# A nanobody against archaeal elongation factor 1-beta

Target, archaeal elongation factor 1-beta: MGDVIVLIRVMPEDVGTDIEAIREEVKKRIPEGVRLRGLETKDIAFGLKAINVVVQMKDGAGGPDAVQQSFEKIPHVQSAEIMDMGLL

Starting nanobody, numbered sequentially rather than by an antibody scheme: QVQLVESGGGLVQAGGSLRLSCAASGRDTDNLVFGWFRQAPGKEREIVGAILPDVDYAYYADSVRGRVTISRDYAQNTVYLQMNSLKPEDTAVYYCAARKLRRGGYRYTEEDFDYWGQGTQVTVSS

Predicted structure:
Amino acid sequence: MGDVIVLIRVMPEDVGTDIEAIREEVKKRIPEGVRLRGLETKDIAFGLKAINVVVQMKDGAGGPDAVQQSFEKIPHVQSAEIMDMGLL
Amino acid sequence: QVQLVESGGGLVQAGGSLRLSCAASGRDTDNLVFGWFRQAPGKEREIVGAILPDVDYAYYADSVRGRVTISRDYAQNTVYLQMNSLKPEDTAVYYCAARKLRRGGYRYTEEDFDYWGQGTQVTVSS
Repeated sequence: MGDVIVLIRVMPEDVGTDIEAIREEVKKRIPEGVRLRGLETKDIAFGLKAINVVVQMKDGAGGPDAVQQSFEKIPHVQSAEIMDMGLL
Repeated sequence: QVQLVESGGGLVQAGGSLRLSCAASGRDTDNLVFGWFRQAPGKEREIVGAILPDVDYAYYADSVRGRVTISRDYAQNTVYLQMNSLKPEDTAVYYCAARKLRRGGYRYTEEDFDYWGQGTQVTVSS
């Protein structure tokens, strides 16, 4: 049983959204057994930013979906989408 | 539609260092996962490491961990493999490879990578 590396893109509601608040919520919502490996803000277009999050967890049992769903519930987040999954 | 060209290979003494470059061209290269693979004579091609787009994360195979670093220069559209403390066992053809983002849970293996360079020879003498 190996680990999986998951890239999640978190999109704010609009250009006026407090990106730093979302970044802090992401850090707080990392479940036990999941490691935060990367967190970076990227400009998309017209001032809109995305927050790219990499987490690592053991493969199995739907863990990536649980993290994605937790991020979707962050205030002022429009979406959190799993962009890539890599089994180690 | 994506072209990868490796450079920087050559002959180096054991204990030395070498930096390989992978120049990428084509459409939508900013959103690719890049990997470095190598193939020693008589062996299967194996991953060295991979770097995800737009985040500070890279994966490294256990055989090279601590001795290599993958980095990416978006302005030059180039991915680098810095290799230090080289051993004769590192002698191989090194390949740059890339794939699109996928949520399907694929392994970091050559079957999952779509674009490949021609390879560059690294020879480490004892």

None of these binders has been made or tested; all structures and effects on binding are computed predictions.

## CDR3 and the target's last strand

Would the Y106V mutant outcompete the starting design for the target?

Prediction: Yes, plausibly it would. The binder's Tyr106, in CDR3, hydrogen-bonds backbone to backbone with the target's Leu87. Valine keeps that link and also pairs with the backbone of the target's Met85. Its branched side chain favours an extended conformation, which may help the loop lie along the target strand. This mutant becomes the reference, the best design so far, on which further changes are made.

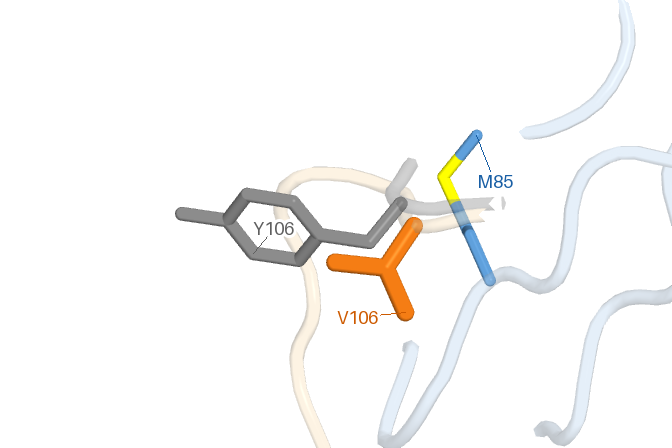
Y106V near the target's Met85, with the old side chain in gray, the new one in orange and the target in blue. In every panel, a dashed line is a polar contact in that particular model; a bond that most other predictions lack is treated as absent in the text.

What effect does P53V + R102K + Y108L have on binding?

Prediction: Strongly unfavourable; binding suffers badly. In the reference, Pro53 of CDR2 grazes the target's Leu7. In CDR3, Arg102 makes backbone hydrogen bonds to the target's Asp84 and Met85, and Tyr108 rests against its Gly86 and Leu88. The mutant cannot be placed reliably on the target, and this result alone cannot say which change is responsible. The reference stays.

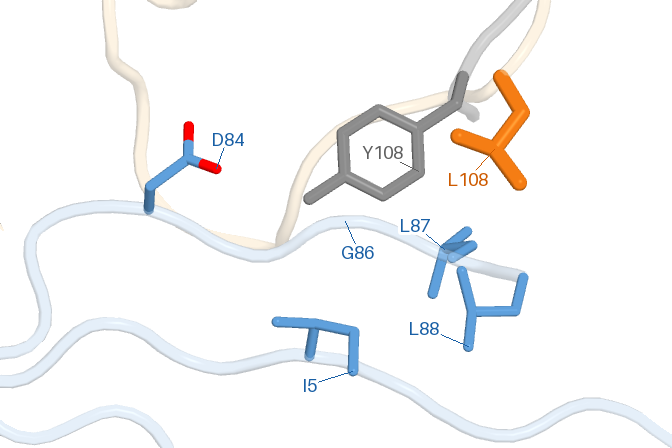
Y108L, with the mutant laid onto the earlier design's pose, near the target's Ile5, Asp84, Gly86 and Leu88.

Would Y108L alone count as an affinity-maturing change?

Prediction: No, it erodes affinity severely. Replacing the binder's Tyr108 is enough to leave the pose uncertain, so the previous loss need not involve the other changes. The target's Gly86 has no side chain, and a flat ring can lie close over it while reaching Leu88. Leucine is hydrophobic too, but probably too short and differently shaped to cover that surface. Tyr108 is kept.

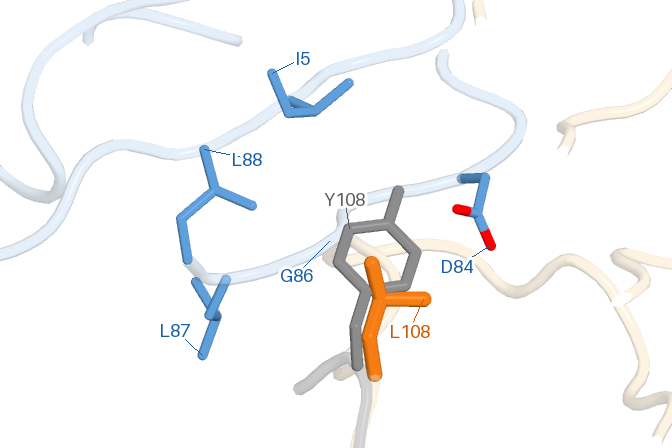
Y108L, laid onto the earlier design's pose, beside the target's Gly86, Leu87 and Leu88.

## CDR2 and the face of the sheet

After D54G, does the binder hold the target more or less avidly?

Prediction: More avidly, it seems. Asp54 in CDR2 lies against the target's Lys42, forms a salt bridge with it, and hydrogen-bonds through its backbone to the target's Asn52. Glycine retains only the backbone bond. However, the binder's Asp56 no longer sits close to the like-charged Glu40 of the target. Easing that repulsion in a less acidic loop may be worth more than the salt bridge. D54G joins the reference.

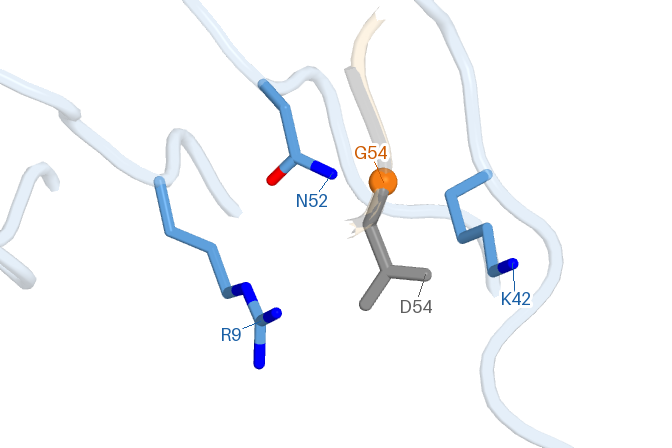
D54G among the target's Arg9, Lys42 and Asn52.

Would the Y57K mutant outcompete the reference?

Prediction: No, plausibly it would lose by a wide margin. Tyr57 in CDR2 covers the target's Ile5, Arg37 and Val54, whereas lysine only brushes Arg37. A broad ring gives way to a thin chain carrying the same charge as that arginine, a likely poor match for the patch.

The effects also spread. The binder's Tyr59 leaves the target's Leu88, its Arg103 loses a salt bridge to the target's Glu81, and its Asp56 again approaches the target's Glu40. Tyr57 stays.

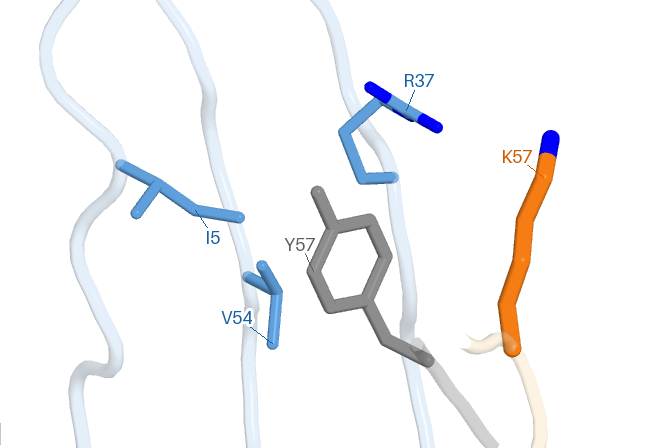
Y57K facing the target's Ile5, Arg37 and Val54.

## Across both binding loops

How would G105P affect binding?

Prediction: It is neutral, leaving binding about the same. Gly105 in CDR3 has only glancing contact with the target's Met85 and Leu87, while proline settles against both. A nonpolar ring suits those side chains, yet the closer fit brings no evident gain, and the contacts do not show why. The change is not adopted here.

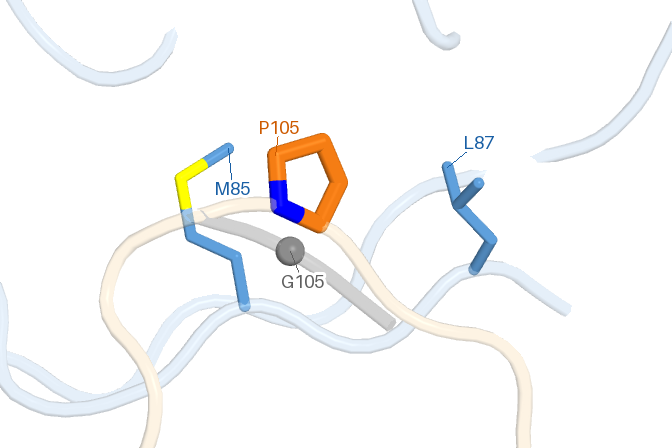
G105P beside the target's Met85 and Leu87.

Does V55Y + Y57W + G105F mature the binder's affinity?

Prediction: No, affinity falls sharply. In the reference, Val55 of CDR2 nestles against the target's Gly38, Leu39, Glu40 and Val54. The binder's Tyr57 covers the neighbouring Ile5, Arg37 and Val54 patch, and its Gly105 skims the target's Met85 and Leu87. Every replacement is a larger, aromatic residue, and no dependable pose emerges. Crowding is a reasonable guess, though it cannot be pinned on any one position. None of these changes is kept.

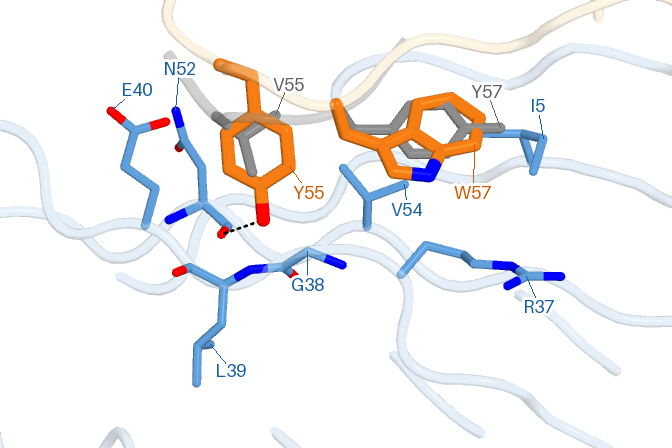
V55Y and Y57W near the target's Ile5, Arg37, Gly38, Glu40 and Val54.

With K100H, is the target bound more or less avidly?

Prediction: Apparently neither; binding looks unchanged. Lys100 in CDR3 makes only marginal contact with the target's Asp84, and so does histidine. The lysine has no salt bridge to lose, which may be why a mostly uncharged ring serves equally well. The reference keeps Lys100.

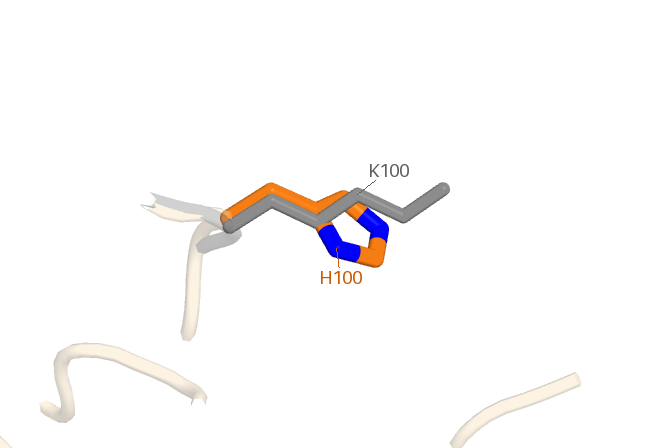
K100H, with no target residue close enough to be drawn.

Could the G54A + L101R + V106Y mutant outcompete the reference?

Prediction: No, it would plausibly fall far behind. In the reference, the binder's Gly54 bonds through its backbone to the target's Asn52, Leu101 leans on the target's Met83 and Asp84, and Val106 pairs with the backbone of Met85 and Leu87. The mutant has no trustworthy pose. V106Y undoes an earlier gain, but the starting design docks with that tyrosine, so the reversal seems unlikely to explain everything. The added methyl at 54 or the charge at 101 may contribute. The reference stands.

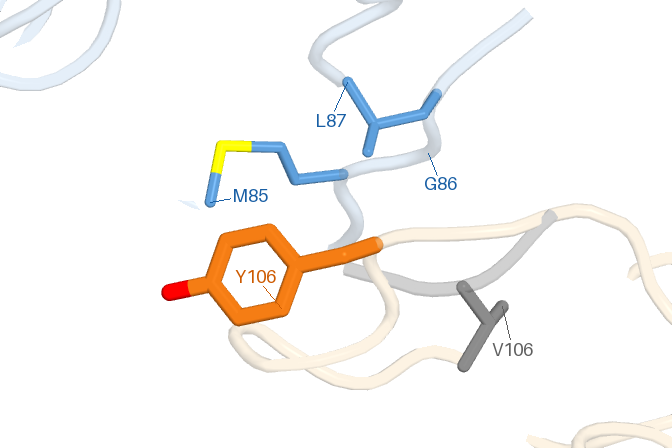
V106Y alongside the target's Met85, Gly86 and Leu87.

What does R107K do to binding?

Prediction: The effect is neutral, with binding essentially unaltered. In this reference, Arg107 of CDR3 lightly touches the target's Leu87 and Leu88, while lysine lies more fully against Leu87. Both residues offer a long hydrocarbon stem with a positive tip, which probably makes them interchangeable here. Arg107 remains.

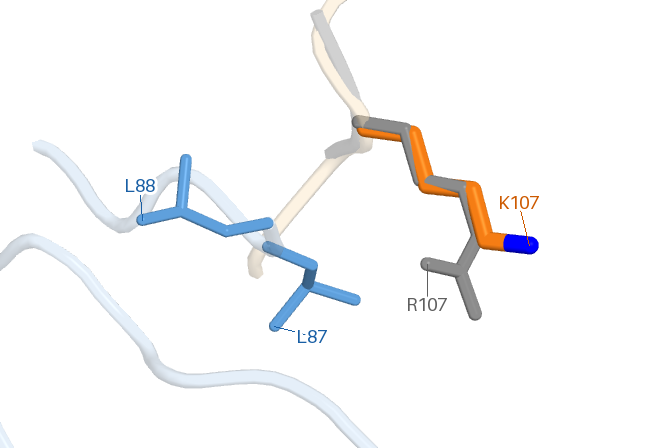
R107K next to the target's Leu87 and Leu88.

Would Y57R + V106N + Y108F be considered affinity-maturing?

Prediction: No, it erodes affinity heavily. The changes alter the binder's ring over the target's Ile5, Arg37 and Val54, its valine paired with Met85 and Leu87, and its ring over Gly86 and Leu88. The mutant's placement is too uncertain to yield contacts. Arginine at 57 is a suspect, given how lysine fares there, but no change is isolated. In particular, whether phenylalanine could replace Tyr108 remains open. The reference is retained.

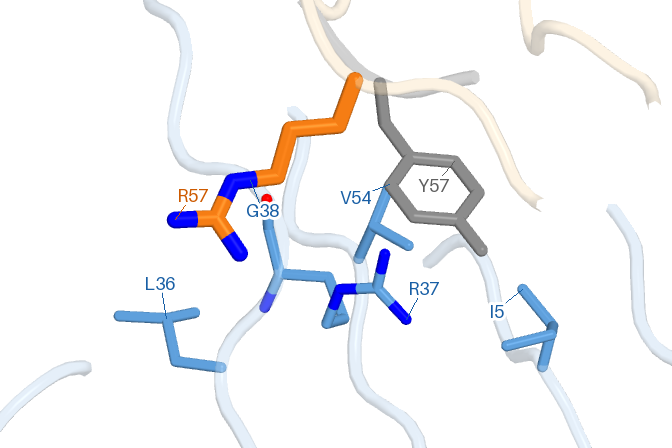
Y57R near the target's Ile5, Leu36, Arg37, Gly38 and Val54.

After R99G, does the nanobody bind more or less avidly?

Prediction: Far less avidly, it seems. Arg99, at the start of CDR3, forms a salt bridge with the target's Asp84. With glycine there, no convincing pose is found. The charge pair probably anchors the loop to the target strand, although glycine's flexibility could also unsettle the loop itself. Arg99 is kept.

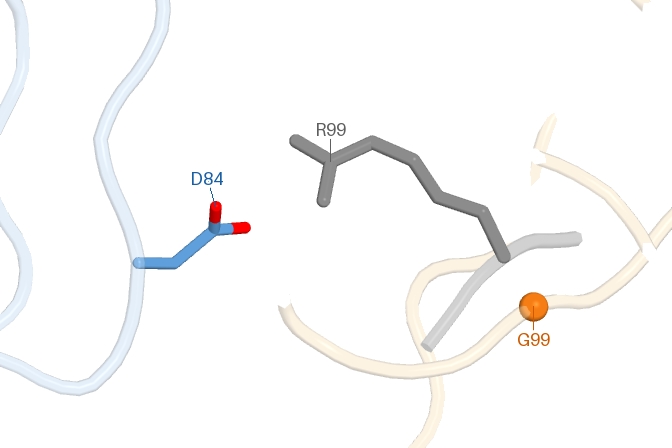
R99G opposite the target's Asp84.

## Side chains along CDR2 and the bend of CDR3

Would the Y59N mutant outcompete the reference?

Prediction: Plausibly not; they look evenly matched. Tyr59 in CDR2 rests on Leu88, the target's last residue, and the smaller, polar asparagine still reaches it. Unlike the binder's Tyr108, which touches the same leucine, this position appears not to need a ring. Y59N is not carried forward.

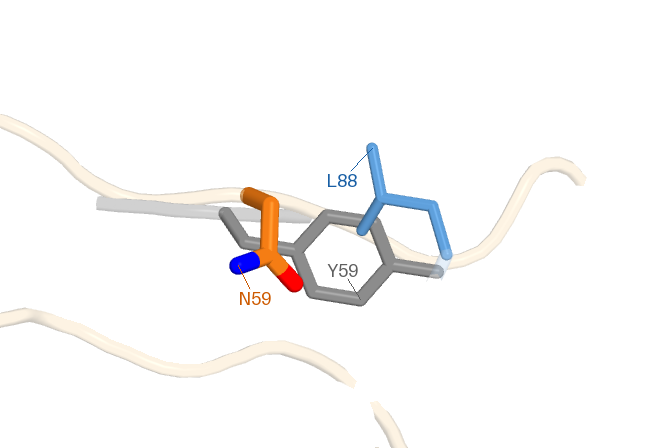
Y59N beside the target's Leu88.

How is the effect of G54N on binding best described?

Prediction: Neutral, with binding much as before. Asparagine keeps the backbone hydrogen bond that the binder's Gly54 makes to the target's Asn52 and restores contact with the target's Lys42. The binder's Val55 now meets Asn52 too. Since asparagine resembles aspartate in size yet matches glycine in outcome, the earlier gain probably comes from removing the negative charge rather than from making room. Gly54 stays.

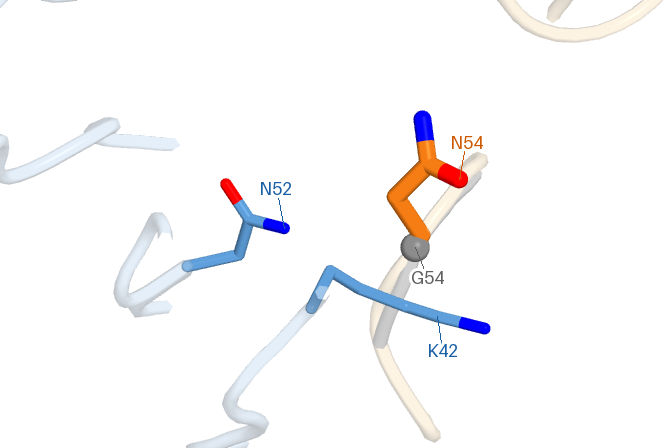
G54N near the target's Lys42 and Asn52.

Is L52M an affinity-maturing change?

Prediction: No, it costs a great deal of affinity. Leu52 in CDR2 sits against the target's Val54, whereas methionine contacts the target's Ile5 instead. Both side chains are hydrophobic, so shape is the likely issue: the longer, unbranched one seems not to fill the space leucine occupies. Leu52 is retained.

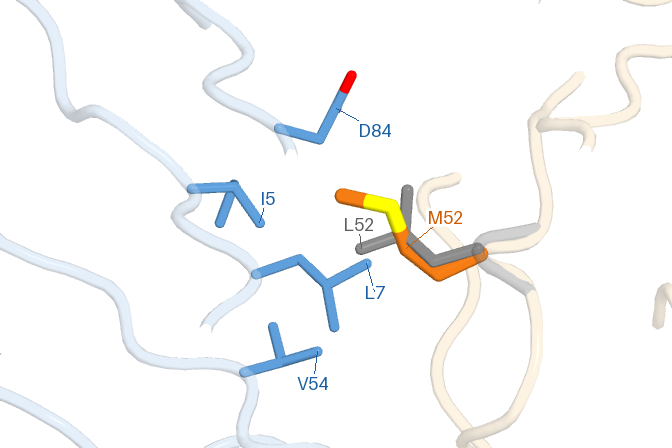
L52M among the target's Ile5, Leu7, Val54 and Asp84.

After G104S + G105P + D112E, is binding more or less avid?

Prediction: More avid, it seems. All these changes lie in CDR3. Gly104 has no steady contact with the target, while serine just reaches its Met85. Proline at 105 again turns a glancing touch into close contact with Met85 and Leu87. Position 112 makes no lasting contact as either aspartate or glutamate. The binder's Arg107 also gains a hydrogen bond to the backbone of the target's Leu88.

Replacing adjacent glycines may steady the loop in its bound shape. G105P is neutral alone, however, and the other changes are not tried separately, so the credit belongs to the set. This mutant becomes the reference.

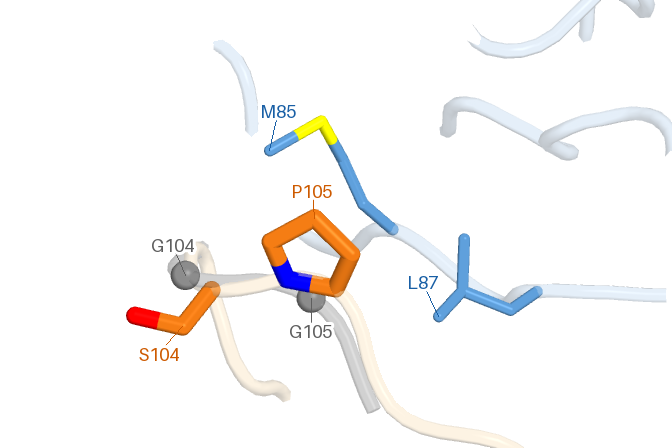
G104S and G105P beside the target's Met85 and Leu87.

Would the L52W mutant outcompete this reference?

Prediction: No, plausibly it would lose badly. Where the binder's Leu52 meets the target's Val54, tryptophan spreads over Ile5, Leu7, Val54 and Asp84 and hydrogen-bonds to Asp84. Meanwhile the binder's Pro53 loses its contact with the target's Leu7, and its Arg107 loses the bond to the target's Leu88. The bulky ring may gain its contacts by displacing its neighbours. As with methionine, leucine's fit seems to matter more than extra reach, and Leu52 stays.

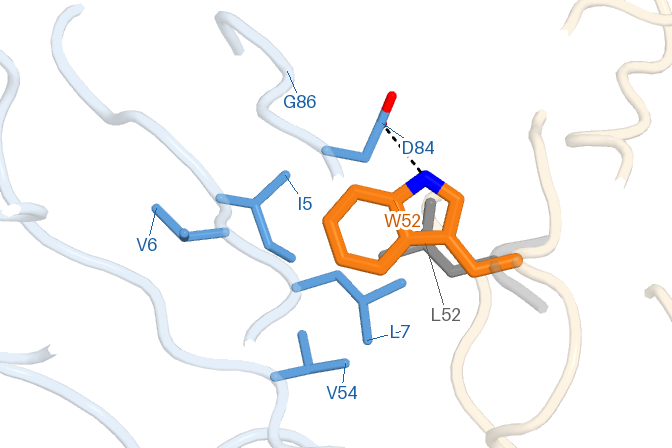
L52W surrounded by the target's Ile5, Leu7, Val54, Asp84 and Gly86.

## The whole interface

The best design carries D54G + G104S + G105P + Y106V + D112E. It is predicted to bind far better than the starting nanobody, and its interface is modelled with confidence.

Final sequence: QVQLVESGGGLVQAGGSLRLSCAASGRDTDNLVFGWFRQAPGKEREIVGAILPGVDYAYYADSVRGRVTISRDYAQNTVYLQMNSLKPEDTAVYYCAARKLRRSPVRYTEEEFDYWGQGTQVTVSS

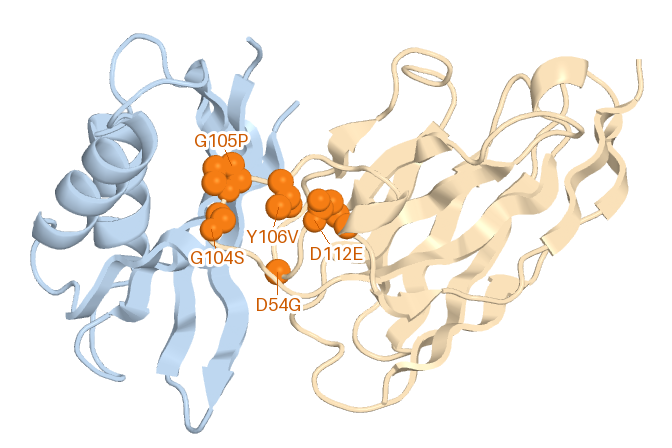
The final complex, with the target in pale blue, the binder in pale orange and the side chains that differ from the start as orange spheres.

What does this target want from a binder?

Along the target's last strand, the predictions favour a CDR3 that pairs backbone to backbone with Met85 and Leu87, through the binder's Arg102 and Val106. They favour arginine at 99 opposite the target's Asp84 and tyrosine at 108 over its Gly86 and Leu88. Ser104, Pro105 and Glu112 are favoured as a group.

On the sheet, they favour leucine at binder position 52 against the target's Val54, tyrosine at 57 across its Ile5, Arg37 and Val54, and an uncharged glycine or asparagine at 54. The binder's Val55, Leu101 and Arg103 also contact the target, though no single change tests them. Binder positions 59, 100 and 107 tolerate the substitutions tried alone.

The predictions argue against methionine or tryptophan at 52, aspartate at 54, lysine at 57, glycine at 99 and leucine at 108. Added contacts do not by themselves improve predicted binding, least of all when they come at the expense of existing ones.